# Nanobody variants against an archaeal TatB

The target is a protein annotated as the preprotein translocase subunit TatB, from a Nitrososphaerota archaeon. The site combines a helical face, where hydrophobic and charged side chains lie together, with a nearby short strand and its flanking loops.

Target sequence: MSKEIEISNEEITELETNSSSIDMEGEVCPYPQIIAREELKKIEPGGIVIIKTDHVMATKAVPQSVIEEISKYGIWKSGAGQYKIVLWKKSK

Starting nanobody: QLQLVESGGGLVQAGGSLRLSCTASGSVRHMGWFRQGPGKEREFVAYINWDGGSTYYADSVKGRFTISRDNAKNTLYLQMNSLKSEDTAVYYCAAHTASGDIKRVWGKGTRVTVSS

This is the structural model for those sequences.
Amino acid sequence: MSKEIEISNEEITELETNSSSIDMEGEVCPYPQIIAREELKKIEPGGIVIIKTDHVMATKAVPQSVIEEISKYGIWKSGAGQYKIVLWKKSK
Amino acid sequence: QLQLVESGGGLVQAGGSLRLSCTASGSVRHMGWFRQGPGKEREFVAYINWDGGSTYYADSVKGRFTISRDNAKNTLYLQMNSLKSEDTAVYYCAAHTASGDIKRVWGKGTRVTVSS
């Protein structure tokens, strides 16, 4: 089952209405994975974590590091080297 | 504006110990220590979450360094034992703001020099 989806500009705007992006630009392994895991612990089941990065490889590495904790994830691309990773926490 | 102030750096002989402190001016989320050695890129050292329940360490410092925090003083600590010359670096405290846009904030750094 594929968990990755592409996020449109309209979708990311709507998602960010109710959630803040966590700035991870310039971060090196393993810090982004640690932050993603700890944020997922904080939120309610079915909630989301949004992570901003400038490193395309993080769009794969971060979701994979928490794959057991999420039901799906989405990638938004700015077209200017910025990405947002949206992680949906599994429901109880 | 969130500010982080490090202290506790200095000159120490190999095998010695130092304790670094970082005081935050406001509420923080995700606190950690990073370091940048001569001619090297900044690297992760240690992380502690906001309630002290989870810690993570770089492999190079496991067993020698201990991160902790004092919530009453809004202060983060790094106890560094069994110091090696390779630990010579400027040590930076980092945190994310607790609310609003969750932004990364860095301290100015404190220098640690380990002589052989």

On the target, the helical face runs from Y31 to K42, the strand from S21 to D23, and the loop between them carries G26 and E27. Numbering is sequential along each chain, without an antibody scheme. All structures here are computed, and each change in binding reflects how a model rates the variant's interface, not a measurement. Every variant is built on and compared with the template, meaning the best design so far.

## 1. Y47R/I102M

The pair Y47R/I102M is computed to be strongly unfavorable, and the variant cannot be placed reliably on the target. In the template, binder Y47, at the start of CDR2, lies across target Y31, I34, I35 and E38. Binder I102, in CDR3, rests on target S20 and I22 and pairs its backbone with D23. Trading an aromatic ring for a charge over a largely hydrophobic patch is a plausible cause, but this variant cannot separate the edits.

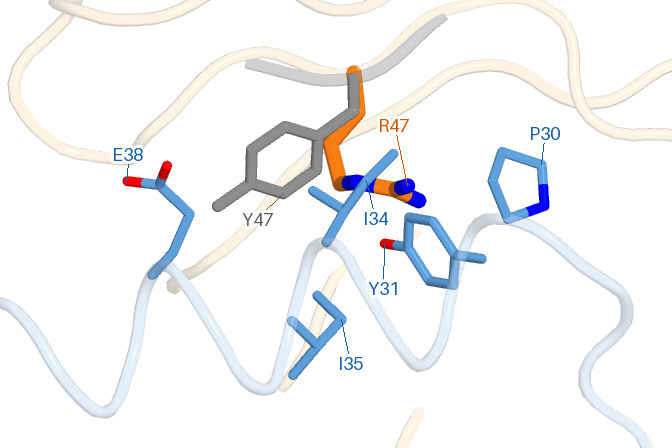
Y47R overlaid on the template's pose, with the old side chain gray, the new one orange, and target P30, Y31, I34, I35 and E38 blue. The close-ups each come from a single predicted structure, whose polar contacts are dashed; some don't hold up in repeat predictions, and the text doesn't count them.

## 2. S54W

With S54W, predicted affinity falls sharply. The small CDR2 serine hydrogen-bonds to E38 and K41 on the target helix, whereas the tryptophan variant finds no convincing binding mode. An indole is unlikely to reproduce the hydroxyl's bonds and is probably too bulky for this polar spot.

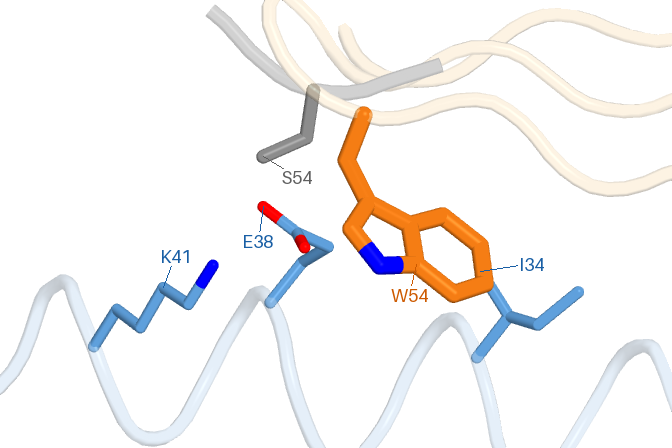
Binder S54W beside target I34, E38 and K41.

## 3. H30L

H30L, in CDR1, is computed to be unfavorable. The histidine lies against target I35 and E39 and also hydrogen-bonds to that glutamate. Leucine keeps the hydrophobic contact with I35 but gives up E39 altogether, which suggests that the polar side of histidine is useful here.

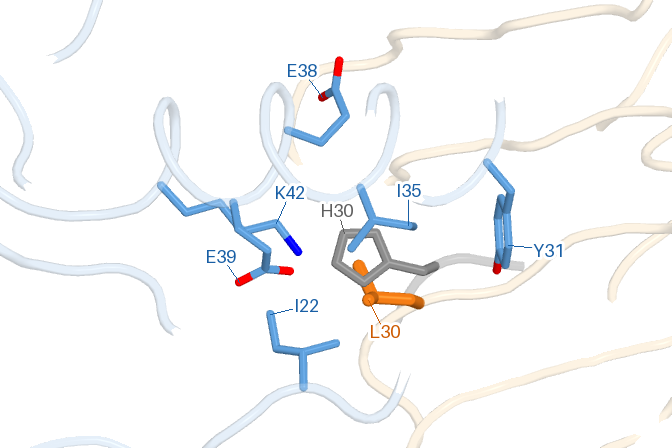
Binder H30L with target I35, E38, E39 and K42.

## 4. H30W

Predicted affinity falls steeply for H30W, and no dependable complex emerges. Tryptophan has a ring NH that could in principle replace histidine's bond to target E39. That donor sits in a different place on a much larger ring, however, so the likely difficulty is fitting it against target I35 and E39.

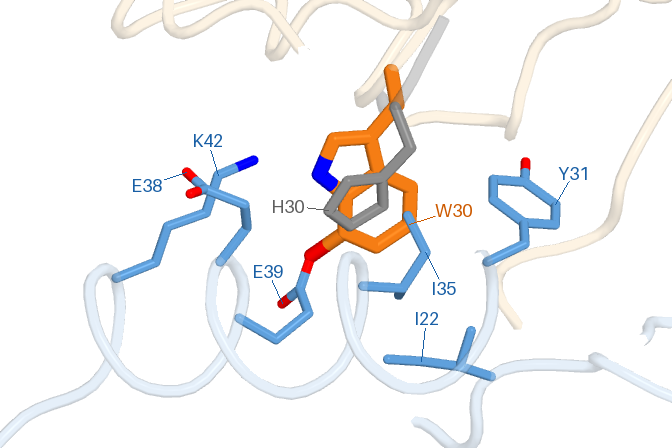
The H30W edit near target Y31, I35 and E39.

## 5. Y56K

Y56K leaves predicted affinity about where it was. The CDR2 tyrosine contacts target I34 and E38 and hydrogen-bonds to the latter. Lysine retains only I34, forming no salt bridge with the nearby glutamate, and binder S54 loses its bond to target K41. These lost interactions appear dispensable, though with nothing gained the template keeps its tyrosine.

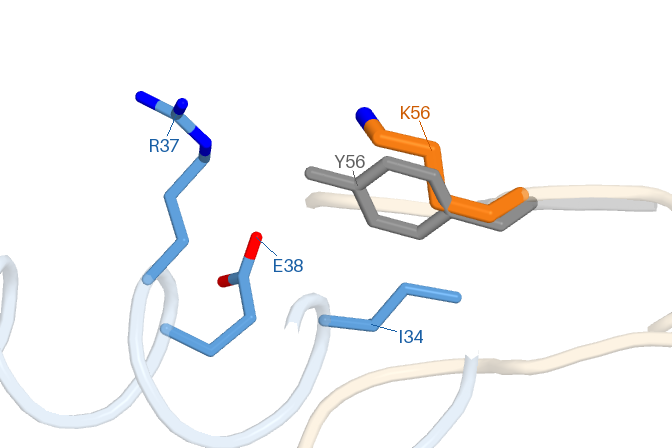
Binder Y56K alongside target I34, R37 and E38.

## 6. H96W/G100A

Together, the CDR3 edits H96W/G100A are computed to be neutral. Binder H96 hydrogen-bonds to the backbone of target D23, and tryptophan exchanges this for packing against target M24, Y31 and I35. Alanine preserves glycine's backbone bond to target S20.

The framework contacts shift too. Binder W33 gains a backbone bond to target Y31, and binder R42 reaches target G26 and V28. Meanwhile binder F34 leaves target Y31 and, in CDR3, I102 leaves target S20. Gains and losses may simply cancel, and neither edit is kept.

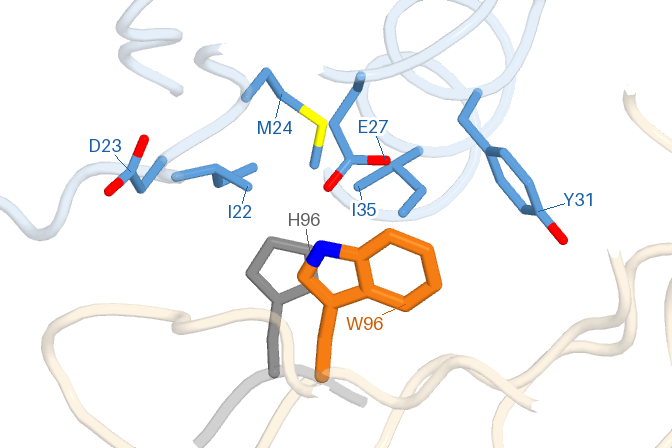
Binder H96W among target D23, M24, Y31 and I35.

## 7. Y56A

Removing the ring with Y56A makes little difference to predicted affinity, and the template stays as it is. Alanine still touches target I34 but not E38. Binder S54 again loses target K41, while binder W106 picks up target E27. Taken with the lysine result, this suggests that position 56 needs neither its ring nor its hydroxyl.

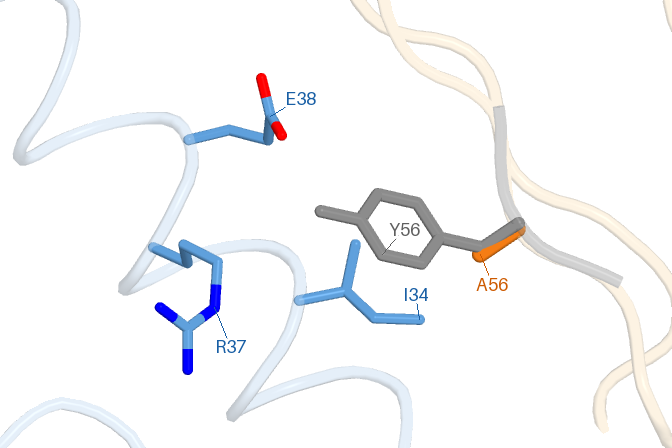
The Y56A edit facing target I34, R37 and E38.

## 8. R104Y

Predicted affinity rises with R104Y, and this variant becomes the template. Near the end of CDR3, the arginine forms a salt bridge with target E27. Tyrosine hydrogen-bonds to the same glutamate and also packs against target D23, E27 and Y31.

Binder R42, in the framework, now makes its own salt bridge to E27, and binder H96 gains contact with target I35. The benefit probably comes from covering more surface while the glutamate still has a positive partner.

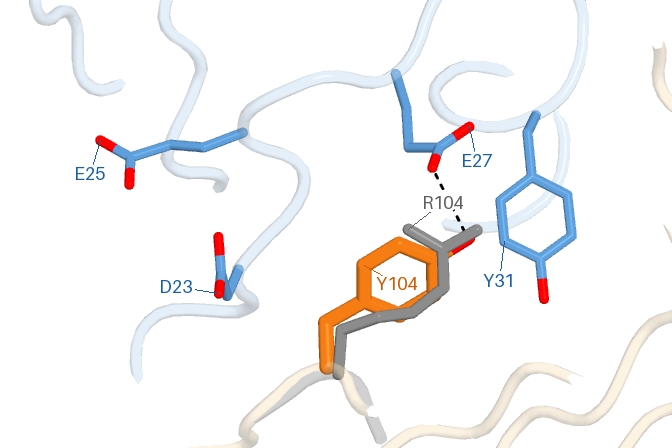
Binder R104Y with target D23, E25, E27 and Y31.

## 9. M31I

M31I is computed to be roughly neutral and is not carried forward. Methionine and isoleucine both only graze target Y31, as expected for a nanobody position that usually points into the fold. Elsewhere, binder D51 gains a salt bridge to target K42, and binder R29 no longer sits close to that like charge. Binder W50 loses its packing on target E38 and K42, which may offset the better electrostatics.

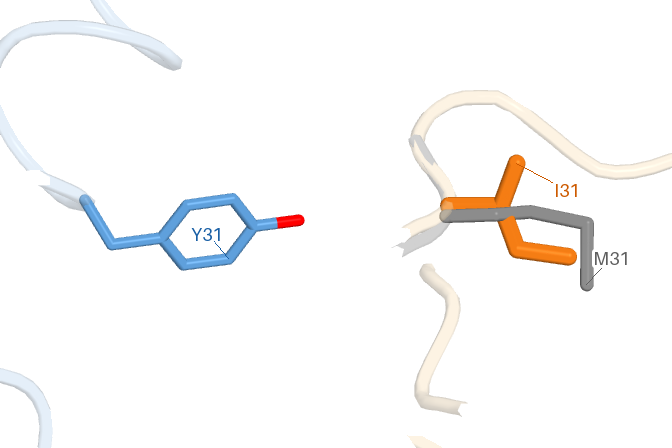
Binder M31I and target Y31.

## 10. H30F

For H30F, predicted affinity falls a long way, leaving the binder's position uncertain. Phenylalanine offers a flat ring, as histidine does, but cannot hydrogen-bond to target E39. Since leucine and tryptophan also fare worse, the position seems to favor a compact polar ring that can both rest on target I35 and bond to the glutamate.

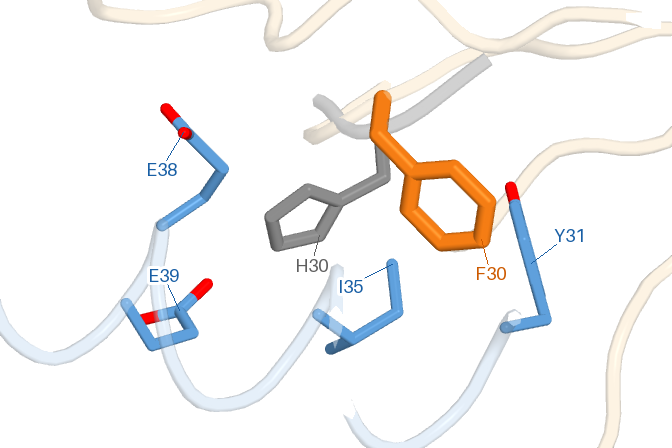
H30F overlaid on the template's pose, near target Y31, I35, E38 and E39.

## 11. I102M

On its own, I102M is computed to be favorable, and it joins R104Y in the template. Methionine keeps isoleucine's packing on target I22 and its backbone bond to D23, though not the current template's backbone bond to S21. Binder F34 gains target E27, binder R29 moves off the like-charged target K42, and binder S54 loses target K41.

The contacts give no clear reason for the gain, although a flexible, unbranched chain may settle more easily against the strand. The result also points toward Y47R as the trouble in variant 1, with the caveat that the template has since changed.

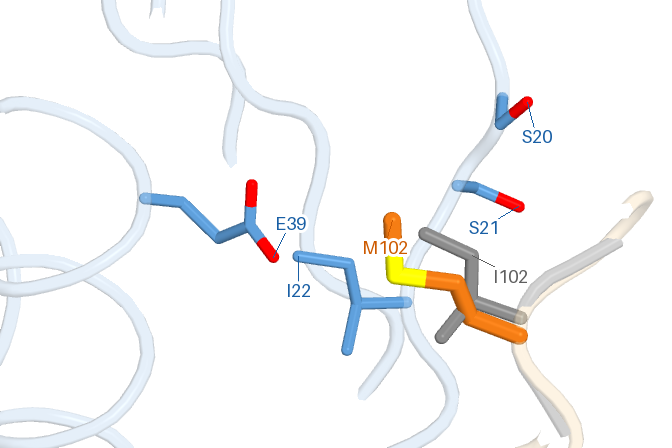
Binder I102M next to target S20, S21, I22 and E39.

## 12. H96M/Y104R

H96M/Y104R is computed to be highly unfavorable. Methionine at binder position 96 keeps contact with target I22 and adds M24, but loses histidine's bond to the D23 backbone. Arginine at 104 restores its salt bridge to target E27 and touches Y31, without tyrosine's packing on D23 and E27.

Binder R42 also lets go of target G26 and E27, and binder R29 again approaches the positive target K42. New bonds from binder H30 and S54 evidently do not compensate. Undoing R104Y probably explains part of the loss, but the share due to H96M is unknown.

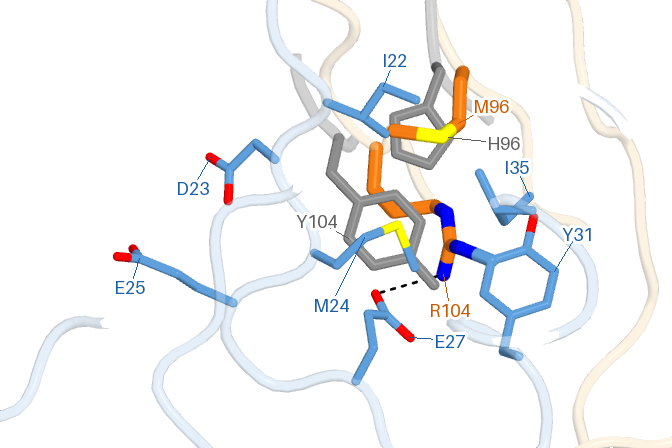
Y104R and H96M with target I22, D23, M24, E27 and Y31.

## 13. W50Q/M102R

Predicted affinity falls heavily with W50Q/M102R, and there is no trustworthy pose to inspect. In the template, binder W50 in CDR2 lies against target E38 and K42, and binder M102 covers target I22. Glutamine removes a broad aromatic surface, while arginine brings a charge to a hydrophobic contact. Either or both could be responsible.

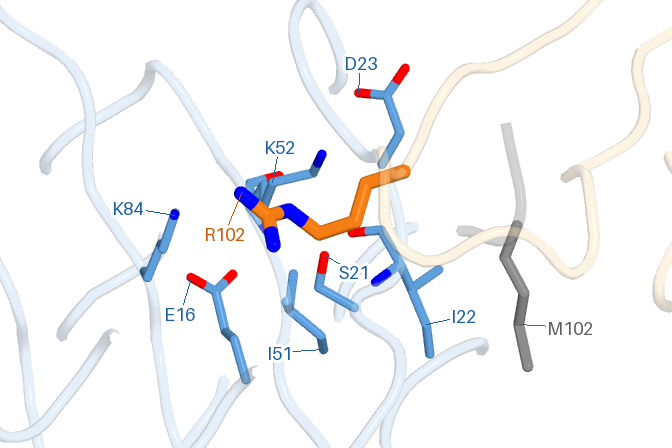
M102R overlaid on the template's pose, with target S21, I22, D23 and K52.

## 14. K103R

K103R is computed to be strongly unfavorable, although it conserves the charge. This CDR3 lysine only brushes target D23, and arginine makes no consistent contact with the target. Elsewhere, binder R42 loses both its bond to the target G26 backbone and its salt bridge to E27. The effect may therefore be indirect, as the contacts at 103 itself do not explain it.

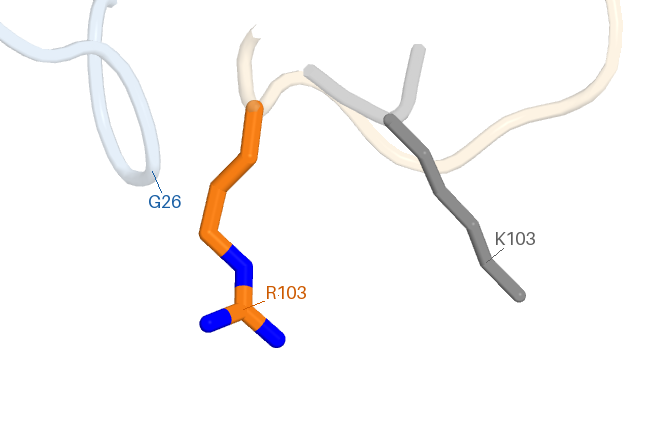
K103R near target G26, with the template laid onto the variant's pose.

## 15. Y104F

With Y104F, predicted affinity falls drastically and the binder has no well-defined placement. The edit removes only the hydroxyl, leaving a ring that could in principle still cover target D23, E27 and Y31. The hydrogen bond to E27 thus looks important. Arginine fits that reading, since it also engages the glutamate and supports a defined pose.

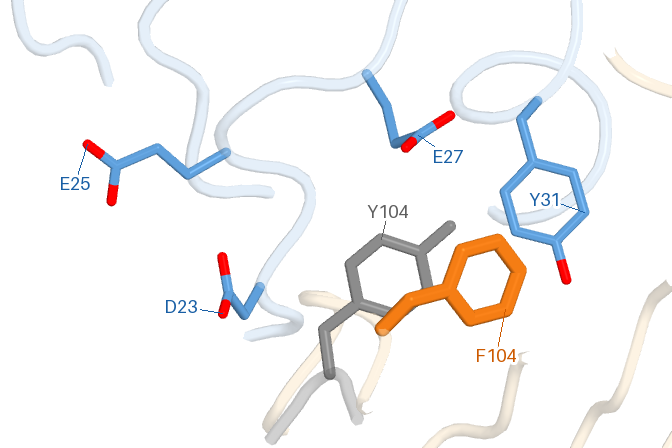
Y104F overlaid on the template's pose, beside target D23, E25, E27 and Y31.

## 16. S54I

S54I is computed to be very unfavorable, with no reliable docking arrangement. In this template the serine hydrogen-bonds to target E38, and isoleucine would put a branched hydrocarbon beside that carboxylate. Along with S54W, this argues for a small polar residue, although neither variant separates added bulk from loss of the hydroxyl.

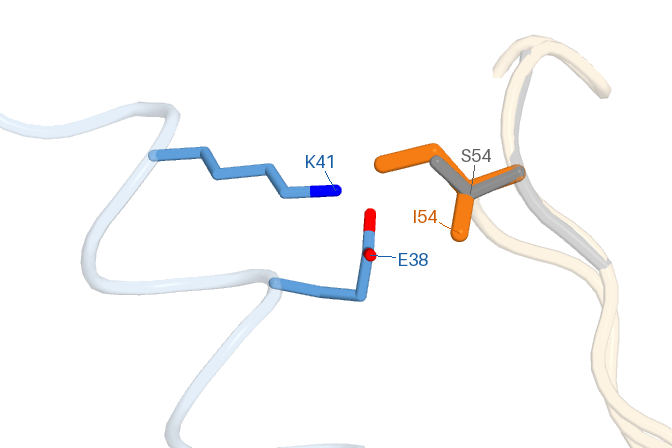
S54I overlaid on the template's pose, next to target E38 and K41.

## 17. M102Y

Predicted affinity falls far below the template's for M102Y, and the complex becomes poorly defined. Methionine sits on target I22 while its backbone bonds to target D23. A wide, rigid ring may be unable to fit without prying the two backbones apart, whereas the aliphatic isoleucine and methionine both allow the pairing.

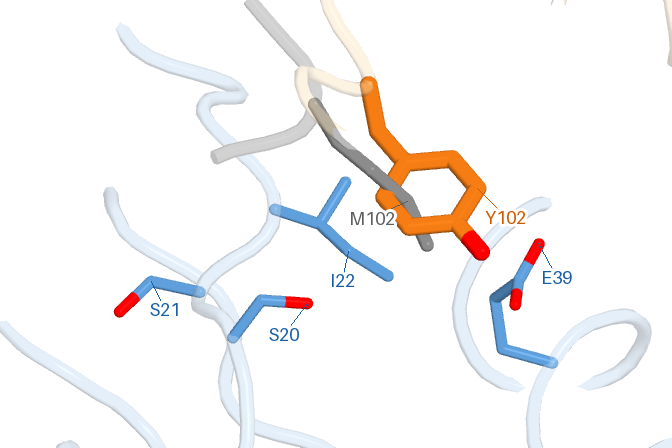
Binder M102Y with target S20, S21, I22 and E39.

## 18. G100K/D101H

Predicted affinity rises with G100K/D101H, and both edits enter the template. Glycine offers just a backbone bond to target S20. Lysine instead hydrogen-bonds to the backbone of target T17, lies along N18 and S19, and pairs its own backbone with S21. At binder position 101, histidine hydrogen-bonds to target S21, which aspartate hardly reaches.

CDR3 seems to gain a longer hold on the strand and the segment before it, enough to outweigh binder K103 coming near the like-charged target K52. Both new residues add contacts, so neither can take sole credit.

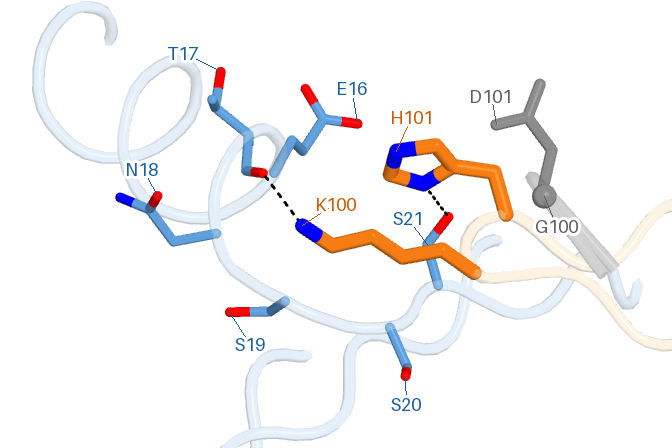
G100K and D101H along target T17, N18, S19, S20 and S21.

## 19. N49S/Y104R

The combination N49S/Y104R is computed to be unfavorable. Binder N49, in CDR2, hydrogen-bonds to target E38, which the shorter serine scarcely contacts. Arginine at 104 forms a salt bridge with target E27 and bonds to the E25 backbone, but lacks tyrosine's packing on D23 and Y31.

As in variant 12, binder R42 loses target G26 and E27, hinting that the two arginines compete for the glutamate. Binder F34 also leaves E27, while binder D51 and M102 gain target K42 and E39, respectively. The cost cannot be divided between the edits, and neither is kept.

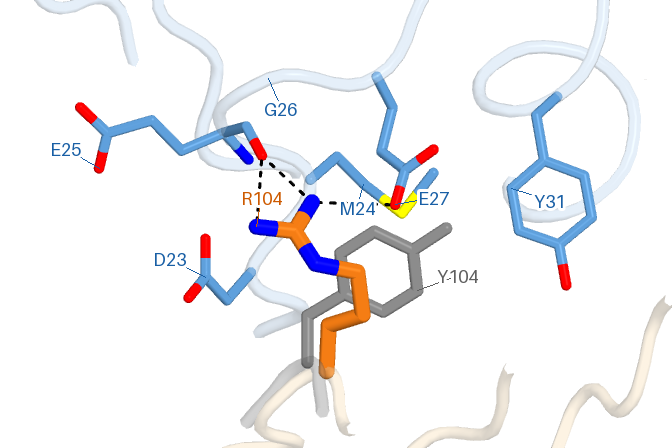
Binder Y104R with target D23, E25, G26, E27 and Y31.

## What the predictions favor

The best design is variant 18, which carries G100K/D101H/I102M/R104Y, all in CDR3. Its predicted affinity is far above that of the start, and its interface is modelled with confidence.

Final nanobody: QLQLVESGGGLVQAGGSLRLSCTASGSVRHMGWFRQGPGKEREFVAYINWDGGSTYYADSVKGRFTISRDNAKNTLYLQMNSLKSEDTAVYYCAAHTASKHMKYVWGKGTRVTVSS

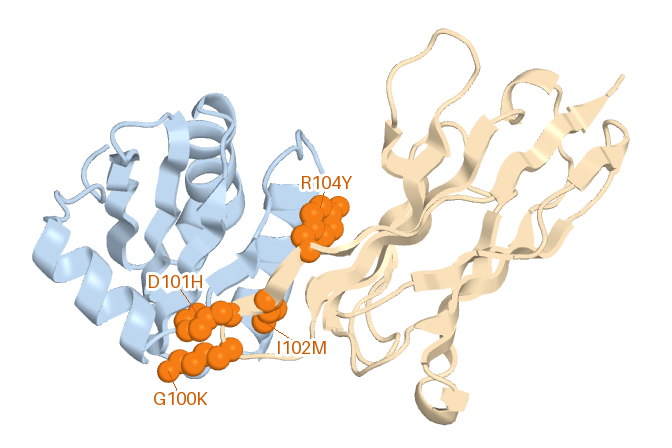
The whole final complex, with the target pale blue, the binder pale orange, and side chains that differ from the start as orange spheres.

On the target helix, the predictions favor aromatic packing bordered by compact hydrogen-bonding groups. Binder F34, F44 and Y47 cover the patch formed by target Y31, I34 and I35, and binder W50 lies over target E38 and K42, though none of these is tested alone. Histidine is preferred at binder position 30, facing target E39, and serine at 54, which joins binder N49 in bonding to target E38. Binder position 56 tolerates lysine or alanine, and 31 tolerates isoleucine.

Along the target strand, the favored CDR3 pairs its backbone with S21 and D23, placing a flexible aliphatic side chain at binder position 102 and lysine and histidine together at 100 and 101. At target E27, the preferred arrangement is binder Y104, supplying both ring and hydroxyl, with binder R42 providing the charge.

The predictions argue against hydrophobic or bulky replacements at binder positions 30 and 54, tyrosine at 102, arginine at 103, and phenylalanine or arginine at 104. Arginine at the hydrophobic contacts made by 47 and 102 also looks risky, although that evidence comes only from paired edits.